# Reshaping a minibinder's interface with a Prasinovirus protein

The surface covered by the binder was largely helical, with exposed nonpolar side chains and histidines among charged residues. It belonged to the target, an Immunity protein 30 domain-containing protein from an unclassified Prasinovirus.

Target sequence: MFNVLSNFSLTKIWAKMCHEKNYRDLLKLIEEGDYVELKSWGKEIVEYIDYEMRNETDNYLMYQIGSHKDHTKGRILFQIFKSVCDEMSPYHWSEIMALMGQSLMRASVEIQNIKLLEHAMCHVDEIYLERLLHEIDAPEVSKWYDENFIVT

Starting minibinder, 91 residues: SDEEEEEEIEDDKDFMKNAKEFVVKALKKVLSEDNDDTVEEYERQKRKAEKLLKIFEKWKEGASEELKPKFQKLIDLYQYFISELEKKINQ

This is the structural model for those sequences.
Amino acid sequence: MFNVLSNFSLTKIWAKMCHEKNYRDLLKLIEEGDYVELKSWGKEIVEYIDYEMRNETDNYLMYQIGSHKDHTKGRILFQIFKSVCDEMSPYHWSEIMALMGQSLMRASVEIQNIKLLEHAMCHVDEIYLERLLHEIDAPEVSKWYDENFIVT
Amino acid sequence: SDEEEEEEIEDDKDFMKNAKEFVVKALKKVLSEDNDDTVEEYERQKRKAEKLLKIFEKWKEGASEELKPKFQKLIDLYQYFISELEKKINQ
């Protein structure tokens, strides 16, 4: 005996499941670093990024990505967001990062994720990094900055 | 392991793609006749690009032999961008 749901019933169930995916679930997936599951949420990611582009906020998802304590997972999450936005967002990545790149850079400095900070440097004014190093006690980042950019 | 090596290769490619997309857009703006950026803005962009070049050299040093020429092309592109900025600064 087979449980038969019509195509429109399956579509309705699927729409309800996608509708119930929400901002809180995205934050949970980011915090857990579940990038495999997060890849399946491409539409939700793009919808929230596009919302953030239109509604400028103080606490972008990009900050949550950059704040991940596992530096490798944070970097992978960043690249998944970029990949999904490149494929599906009406905004170019450079436009997204013009608005949200400072949040990524600040998070990277706070958690001292140097590889992710280097990604952010492609998009963010270098004066902002200098400002952050005055504001935030990040000794590994300061050492890295001195070693790479201060001529002695 | 093969998985760790593939992850590092993918990160190298992503980093280069991000950096290239940015500089191509920035270069198009600098070369545009309608560009109204200030000399101060060109100087800021030049300082950032010079810092990125130092980072790219370190990424290239750690990259696989297959990817080193791609990193060198990225470095060459940023050096060209810097030279165009210098023209704007000194005009």
């Amino acid at each position: 005996m087979f449980n038969v749901l019509s195509n429109f019933s399956l579509t309705k169930i699927w729409a309800k499941m996608c509708h119930e995916k929400n901002y809180r679930d995205l934050l949970k997936l980011i915090e857990e670093g579940d990038y495999v599951e997060l890849k399946s949420w491409g539409k939700e990611i793009v919808e929230y990024i596009d919302y953030e582009m239109r509604n400028e906020t103080d606490n972008y998802l990009m900050y949550q990505i950059g704040s991940h304590k596992d530096h490798t997972k944070g970097r992978i999450l960043f690249q998944i967001f970029k990949s999904v936005c490149d494929e599906m967002s009406p905004y170019h990545w450079s436009e997204i990062m013009a608005l949200m790149g400072q949040s990524l850079m600040r998070a990277s400095v706070e958690i001292q994720n140097i590889k992710l900070l280097e990604h952010a440097m492609c998009h963010v004014d270098e004066i902002y990094l200098e400002r952050l190093l005055h504001e935030i006690d990040a000794p590994e980042v300061s050492k890295w900055y001195d070693e790479n950019f201060i001529v002695t | 392991s093969d998985e760790e090596e593939e992850e590092e290769i993918e990160d190298d490619k992503d980093f280069m793609k991000n950096a290239k997309e940015f500089v191509v857009k920035a270069l198009k703006k600098v070369l545009s006749e309608d560009n109204d950026d200030t000399v101060e803005e060109y100087e800021r962009q030049k300082r950032k690009a010079e810092k990125l070049l130092k980072i790219f050299e370190k990424w290239k040093e750690g990259a696989s032999e297959e990817l080193k020429p791609k990193f060198q092309k990225l470095i060459d592109l940023y050096q060209y961008f810097i030279s165009e900025l210098e023209k704007k600064i000194n005009q």

All structures and binding changes were computed predictions, unconfirmed by measurement.

On the binder's first helix, Asp11 and Glu21 formed salt bridges with target Arg75 and Lys82, while Phe15 lay against target Glu118 and His119. On its second helix, Leu52 and Ile55 met target Met121, and Arg47 and Lys51 paired with target Glu126. Each trial changed residues in the current lead, the best binder so far, and was compared with it.

## Trial 1: Phe15→Tyr, Asn18→Asp, Glu21→Asp

Under these changes, predicted affinity fell sharply. All lay in the first helix, where Phe15 had rested on target Glu118 and His119, Asn18 had grazed the target, and Glu21 had paired with target Lys82. Shortening Glu21 could have strained that salt bridge, but the variant could not be placed reliably.

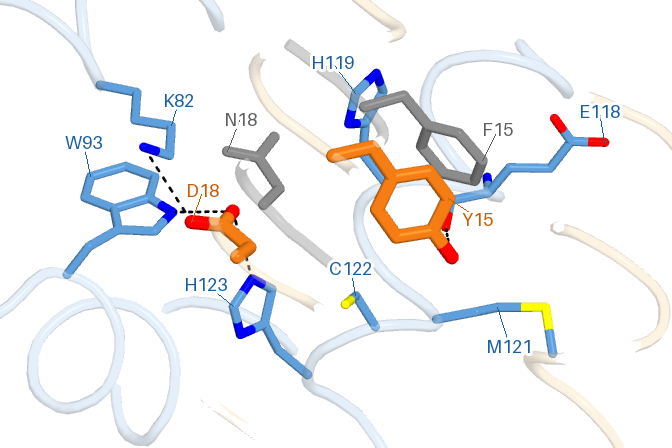
Asn18→Asp and Phe15→Tyr, with old side chains gray and new ones orange, near target Lys82, Glu118 and His119 in blue. Throughout, dashed lines are the polar contacts of just the one model drawn; the text goes by what most predictions agree on, which may be fewer bonds.

## Trial 2: Phe15→Leu, Glu21→Lys, Arg44→Gln

Here the changes greatly lowered predicted binding. Leucine removed the ring beside target His119, glutamine replaced an arginine touching target Ile127, and lysine reversed the charge facing target Lys82. Repulsion there was plausible, though the modelled complex was too uncertain to show it.

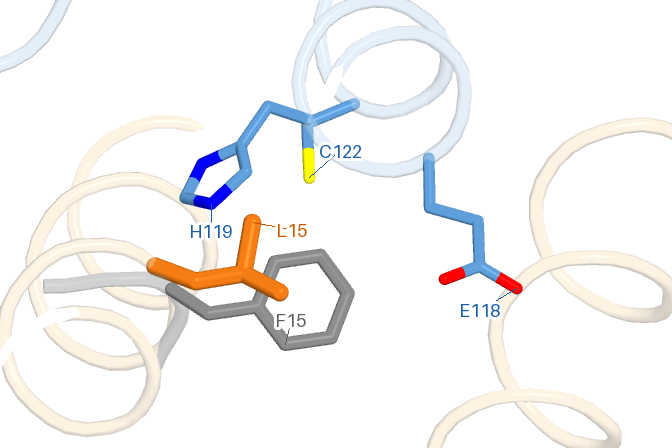
Phe15→Leu, overlaid on the earlier design's pose, beside target Glu118, His119 and Cys122.

## Trial 3: Glu8→Gln, Asp34→Asn

Turning these acids into amides likely favored complex formation, according to the prediction. Neither acid had made steady contact. Gln8, in the first helix, now hydrogen-bonded to target Lys115, while Asn34, in a loop, remained without a partner. The new bond may have helped, as may the reduced negative charge. Both changes entered the current lead.

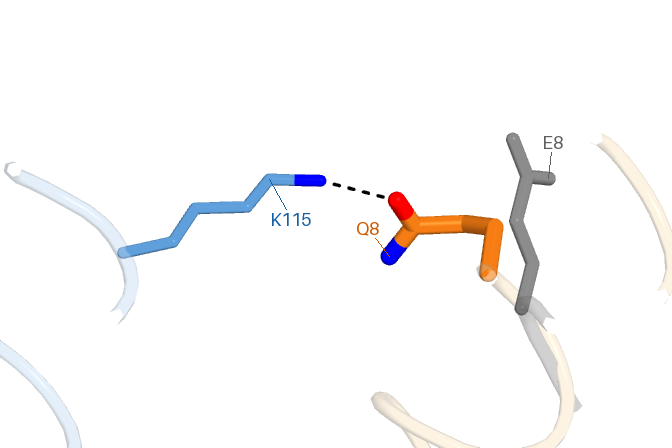
Glu8→Gln beside target Lys115.

## Trial 4: Lys17→Ile, Asn18→His, Lys48→Tyr

With these substitutions, computed affinity dropped steeply. Lys17 had sat near the like-charged target Lys82, but the other residues had made hydrogen bonds: Asn18 to target His119, and Lys48 to the backbone of target Met121, Cys122 and Val124. Lysine's flexible, charged tip suits backbone carbonyls, and tyrosine would struggle to imitate it. The new contacts remained uncertain.

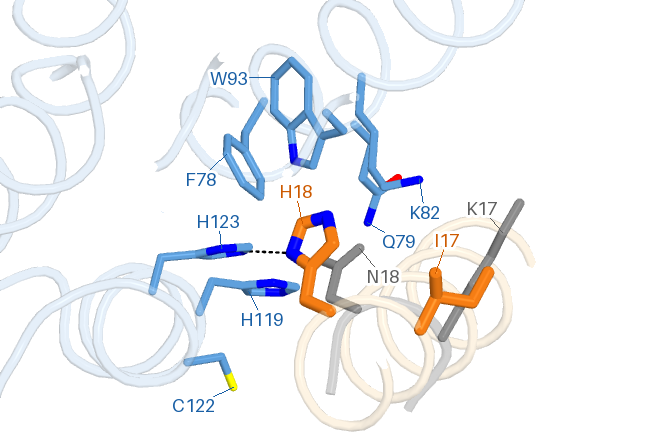
Asn18→His and Lys17→Ile near target Gln79, Lys82 and His119.

## Trial 5: Phe22→Met, Leu52→Tyr

Here the pair substantially weakened modelled binding. From opposite helices, Phe22 had covered target Cys122 and His123, and Leu52 had met target Met121. A larger, hydroxyl-bearing ring may have fitted that nonpolar spot poorly, but no dependable arrangement emerged.

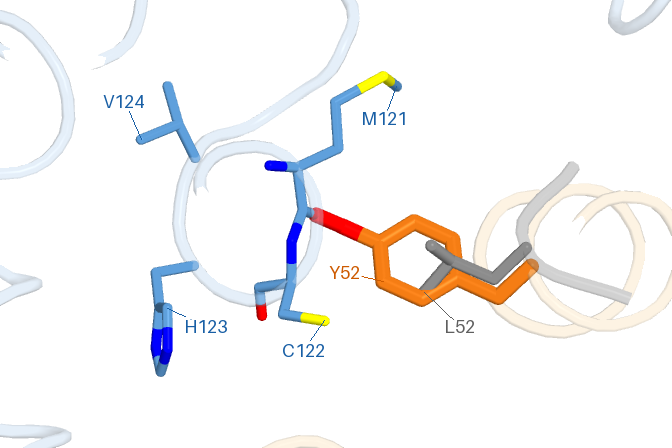
Leu52→Tyr beside target Met121, Cys122 and His123.

## Trial 6: Phe15→Leu, Asn18→Asp, Ser64→Asn

These changes were predicted to strongly disfavor complex formation. Leu15 still touched target Glu118 and His119, Asp18 kept asparagine's contacts and added a hydrogen bond to target His123, and loop position 64 stayed uninvolved. Elsewhere, however, binder Asp11 lost its bond to target His119, and binder Lys51 let go of target Glu126 and Tyr145. Those losses may have outweighed the local gain.

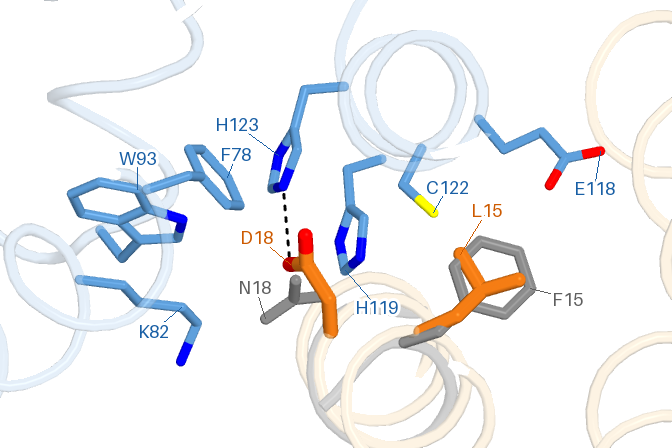
Asn18→Asp and Phe15→Leu near target Lys82, Glu118, His119 and His123.

## Trial 7: Lys51→Tyr, Ile55→Asn

Under these second-helix changes, expected affinity went far down. Lys51 had paired with target Glu126 and lain along target Tyr145 and Phe149, while Ile55 had contacted target Glu118, Met121 and Phe149. Burying a polar amide against methionine and phenylalanine could be costly, although the variant's placement was unresolved.

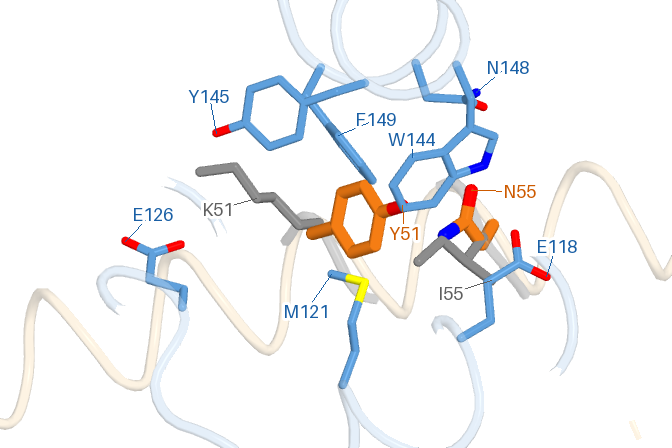
Lys51→Tyr and Ile55→Asn, overlaid on the earlier design's pose, near target Met121, Glu126 and Phe149.

## Trial 8: Asp11→Asn, Arg44→Tyr

Here the substitutions sharply lowered predicted binding. In the current lead, Asp11 formed a salt bridge with target Arg75, and Arg44 with target Asp125. Neutral replacements presumably cost each helix a charge pairing, though no trustworthy complex was available to inspect.

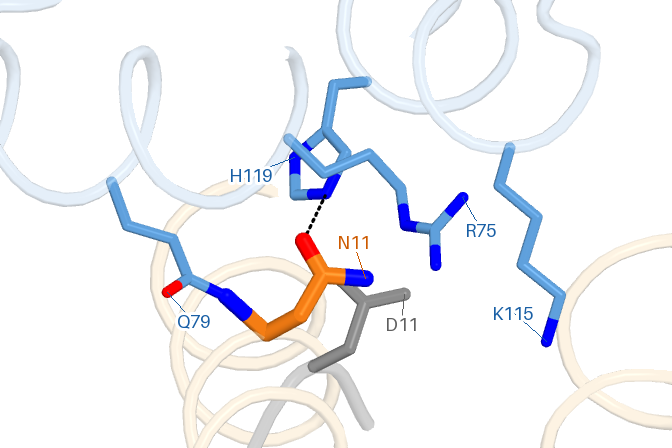
Asp11→Asn near target Arg75, Lys115 and His119.

## Trial 9: Leu52→Met, Lys58→Phe

This pair likely disfavored complex formation, by a wide computed margin. On the second helix, Leu52 had pressed against target Met121, while Lys58 had only brushed target Asn148. Methionine preserves nonpolar character but alters shape. With the new geometry uncertain, the contacts did not explain so large a loss.

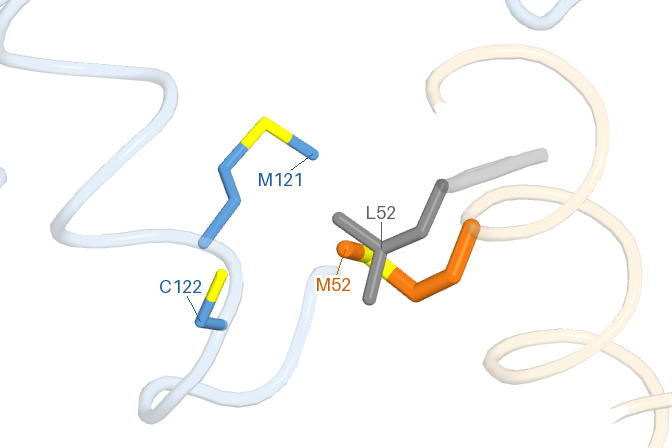
Leu52→Met beside target Met121 and Cys122.

## Trial 10: Lys29→Arg, Phe56→Leu

Under these changes, predicted affinity rose greatly. Neither position 29 in the first helix nor position 56 in the second had steady target contact, before or after. Yet binder Phe15 gained contact with target Cys122, and binder Asn18 settled against target Cys122 and His123, which binder Phe22 released. This suggested an indirect adjustment in how the helices sat. Both changes were carried forward.

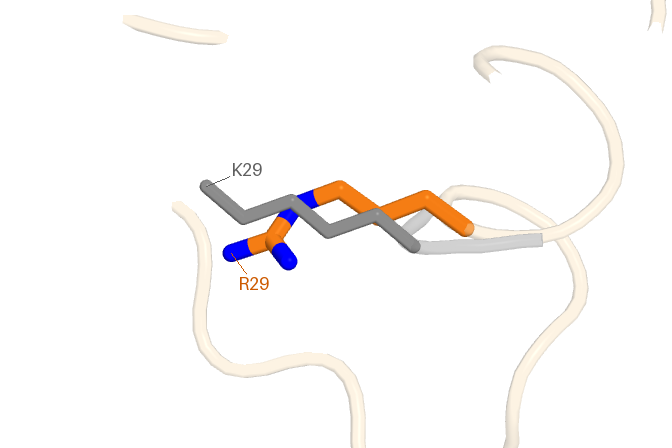
Lys29→Arg, with no target residue close enough to draw.

## Trial 11: Gln8→His, Arg44→Leu, Leu52→Lys

Here the changes severely reduced modelled binding. Gln8 had bonded to target Lys115, Arg44 had paired with target Asp125, and Leu52 had covered target Met121 and Cys122. Losing a salt bridge and bringing a charge onto a nonpolar patch were both plausible penalties, but the binder found no convincing position.

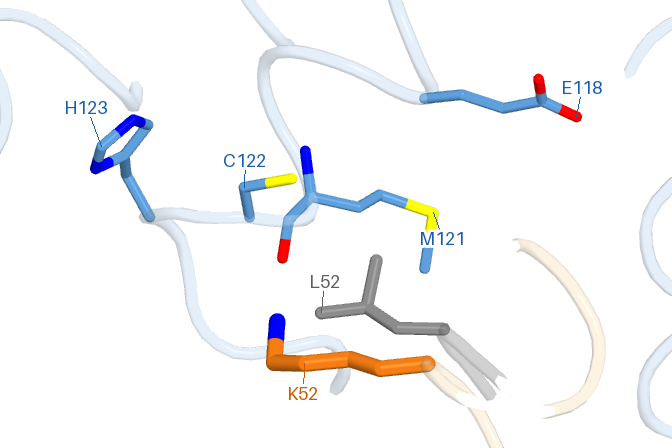
Leu52→Lys near target Glu118, Met121 and Cys122.

## Trial 12: Glu7→Lys, Asp11→Asn, Lys25→Arg

These first-helix changes were expected to strongly disfavor complex formation. Position 7 went from skimming target Thr72 to resting on target Ile76, and Arg25 kept the bond to target Ser94 while adding target His92. Asn11 hydrogen-bonded to target Gln79 and His119 but lacked aspartate's salt bridges to target Arg75 and Lys115. Neutral bonds may have been poor substitutes between these positive residues.

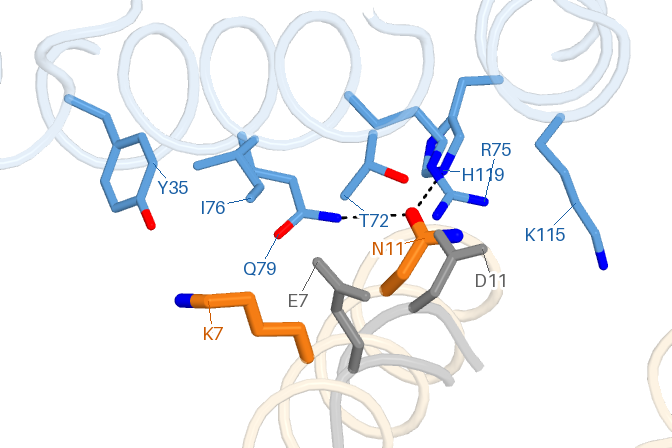
Asp11→Asn and Glu7→Lys near target Arg75, Ile76, Gln79 and His119.

## Trial 13: Asp11→Leu, Asn18→Val

With these nonpolar replacements, computed affinity fell a long way. Leu11 still touched target Arg75, and Val18 still touched target Cys122 and His123. Gone were Asp11's salt bridges, Asn18's hydrogen bond to target Gln79, and the bonds from both to target His119. This stretch of the target appeared to need polar partners as well as close packing.

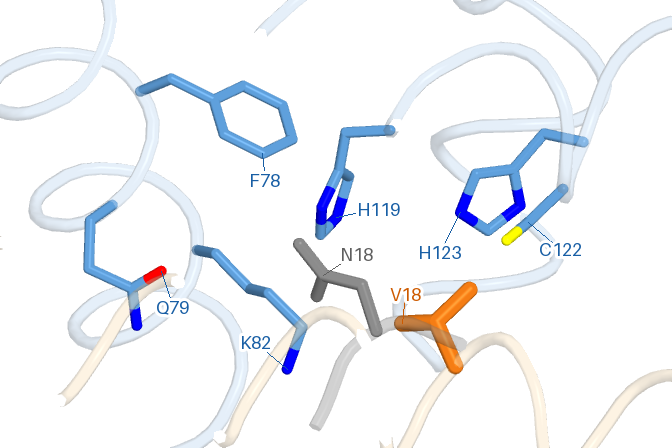
Asn18→Val near target Gln79, His119, Cys122 and His123.

## Trial 14: Arg44→His, Lys48→Ser, Leu52→Ile

Here the second-helix changes greatly lowered expected binding. His44 hydrogen-bonded to target Asp125 in place of the salt bridge. The short Ser48 still touched target Glu126 but no longer bonded to the backbone of target Val124. Ile52, branching closer to its backbone than leucine, scarcely reached target Met121 and Cys122. Lost reach may have mattered at each position.

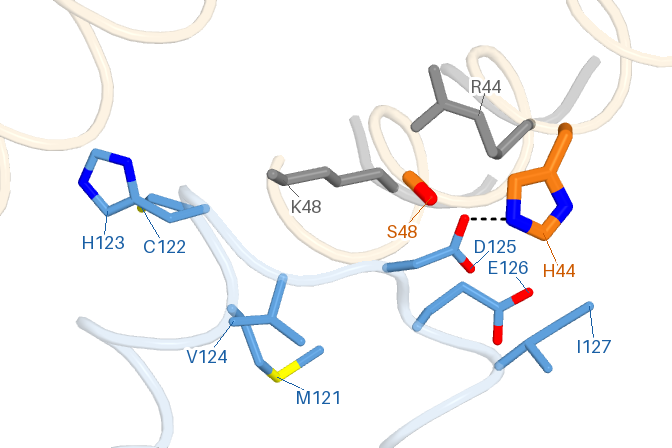
Lys48→Ser and Arg44→His near target Val124, Asp125, Glu126 and Ile127.

## Trial 15: Lys17→Glu, Ala49→Gly, Trp59→Arg

This combination likely favored complex formation in the model. Glu17 only grazed target Lys82 but removed the positive charge beside it. On the second helix, Arg59 formed a salt bridge with target Glu118, replacing tryptophan's hydrogen bond and packing, while position 49 stayed out of steady contact. Binder Glu7 and Asp14 also gained salt bridges to target Arg75. Better charge matching was a reasonable explanation, and all three changes joined the current lead.

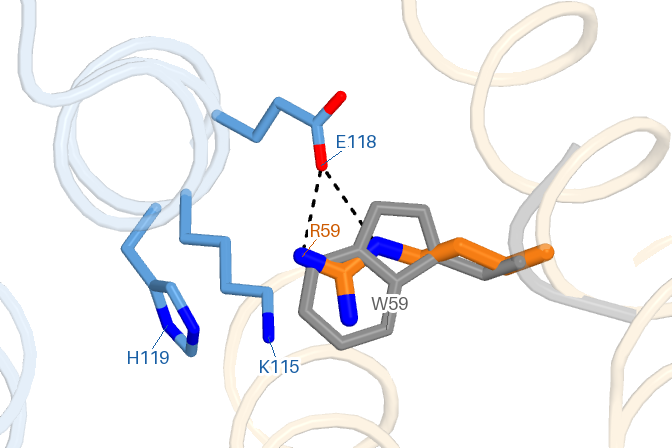
Trp59→Arg near target Lys115, Glu118 and His119.

## Trial 16: Phe15→Tyr, Lys25→Asp, Arg47→Glu

Under these changes, predicted affinity held roughly steady. Tyr15 preserved the ring's contacts with target Glu118, His119 and Cys122, suggesting that its companions mattered more in trial 1. Asp25 lost the bond to target Ser94, and Glu47 turned a salt bridge with target Glu126 into a meeting of like charges. Those interactions seemed dispensable. The current lead was retained.

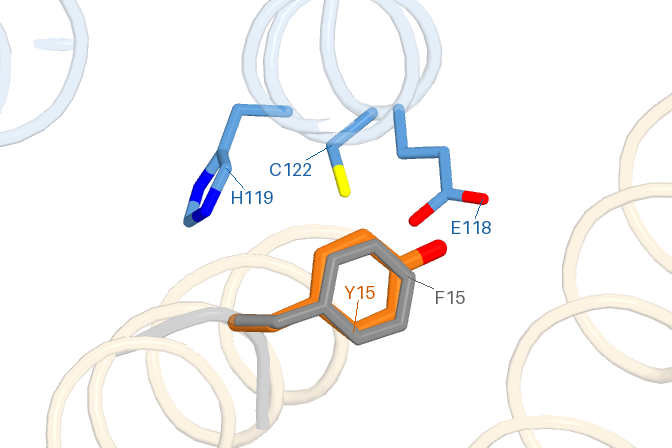
Phe15→Tyr beside target Glu118, His119 and Cys122.

## Trial 17: Gln8→Glu, Phe15→Glu, Leu52→Tyr

Here the substitutions steeply lowered computed binding. Glu8 replaced the amide bonded to target Lys115, Glu15 put an acid where a ring had met target Glu118, and Tyr52 added bulk where leucine had fitted target Met121 and Cys122. Repulsion and crowding were possible causes, though the complex could not be modelled reliably.

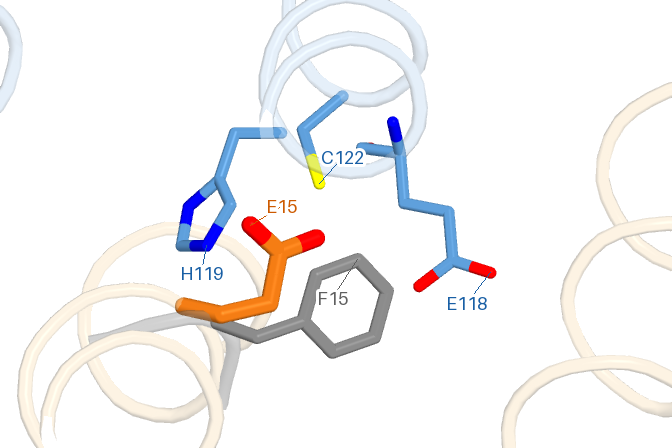
Phe15→Glu, overlaid on the earlier design's pose, beside target Glu118, His119 and Cys122.

## Trial 18: Lys51→Tyr, Lys54→Leu

This pair was predicted to leave complex formation largely unaffected. Tyr51 gave up the salt bridge to target Glu126 but stayed against target Met121, Tyr145 and Phe149, adding a hydrogen bond to that tyrosine. Leu54 touched target Phe149, as lysine had. This tolerance pointed toward Ile55→Asn as the problem in trial 7, although the background differed. Neither change was kept.

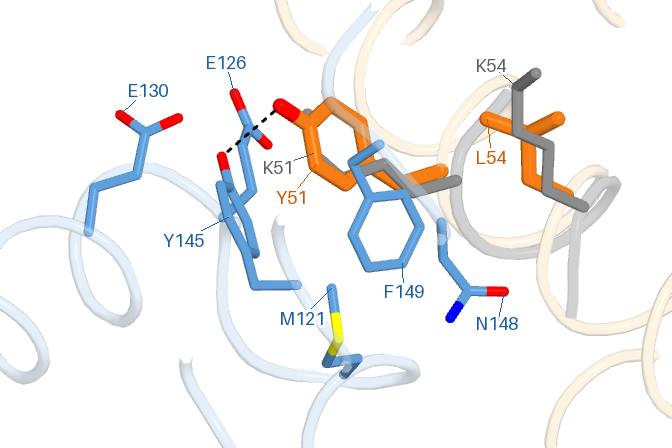
Lys51→Tyr and Lys54→Leu near target Met121, Glu126, Tyr145 and Phe149.

## The resulting design

The best design combined Glu8→Gln, Lys17→Glu, Lys29→Arg, Asp34→Asn, Ala49→Gly, Phe56→Leu and Trp59→Arg. Its predicted binding was far better than the starting design's, and its interface was modelled with confidence.

Final sequence: SDEEEEEQIEDDKDFMENAKEFVVKALKRVLSENNDDTVEEYERQKRKGEKLLKILEKRKEGASEELKPKFQKLIDLYQYFISELEKKINQ

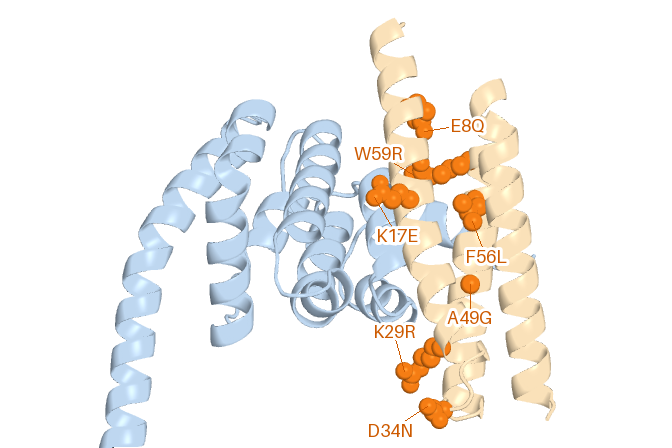
The whole final complex, with the target pale blue, the binder pale orange and side chains that differ from the start as orange spheres.

## What this target wanted from a binder

Because changes always came in groups, preferences at single positions were inferences. On the binder's first helix, the predictions favored an acid at 11 for target Arg75, an aromatic ring at 15 against target Glu118 and His119, and asparagine at 18 for target Gln79 and His119. Glutamine at 8 and glutamate at 17 accompanied gains.

On the second helix, they favored long, positive side chains: Arg44 for target Asp125, Lys48 for the backbone around target Val124, and Arg59 for target Glu118. Leu52 and Ile55 supplied nonpolar cover for target Met121. Binder positions 25, 47, 51 and 54 tolerated substitution, and the largest gain came from positions without steady target contact.

The predictions argued against neutralizing binder Asp11 or Arg44, removing the ring at 15, replacing Asn18 or Lys48, disturbing Glu21's pairing with target Lys82, or making position 55 polar. They also favored leaving Leu52 alone, since every variant that replaced it, even with methionine or isoleucine, was predicted to bind far worse.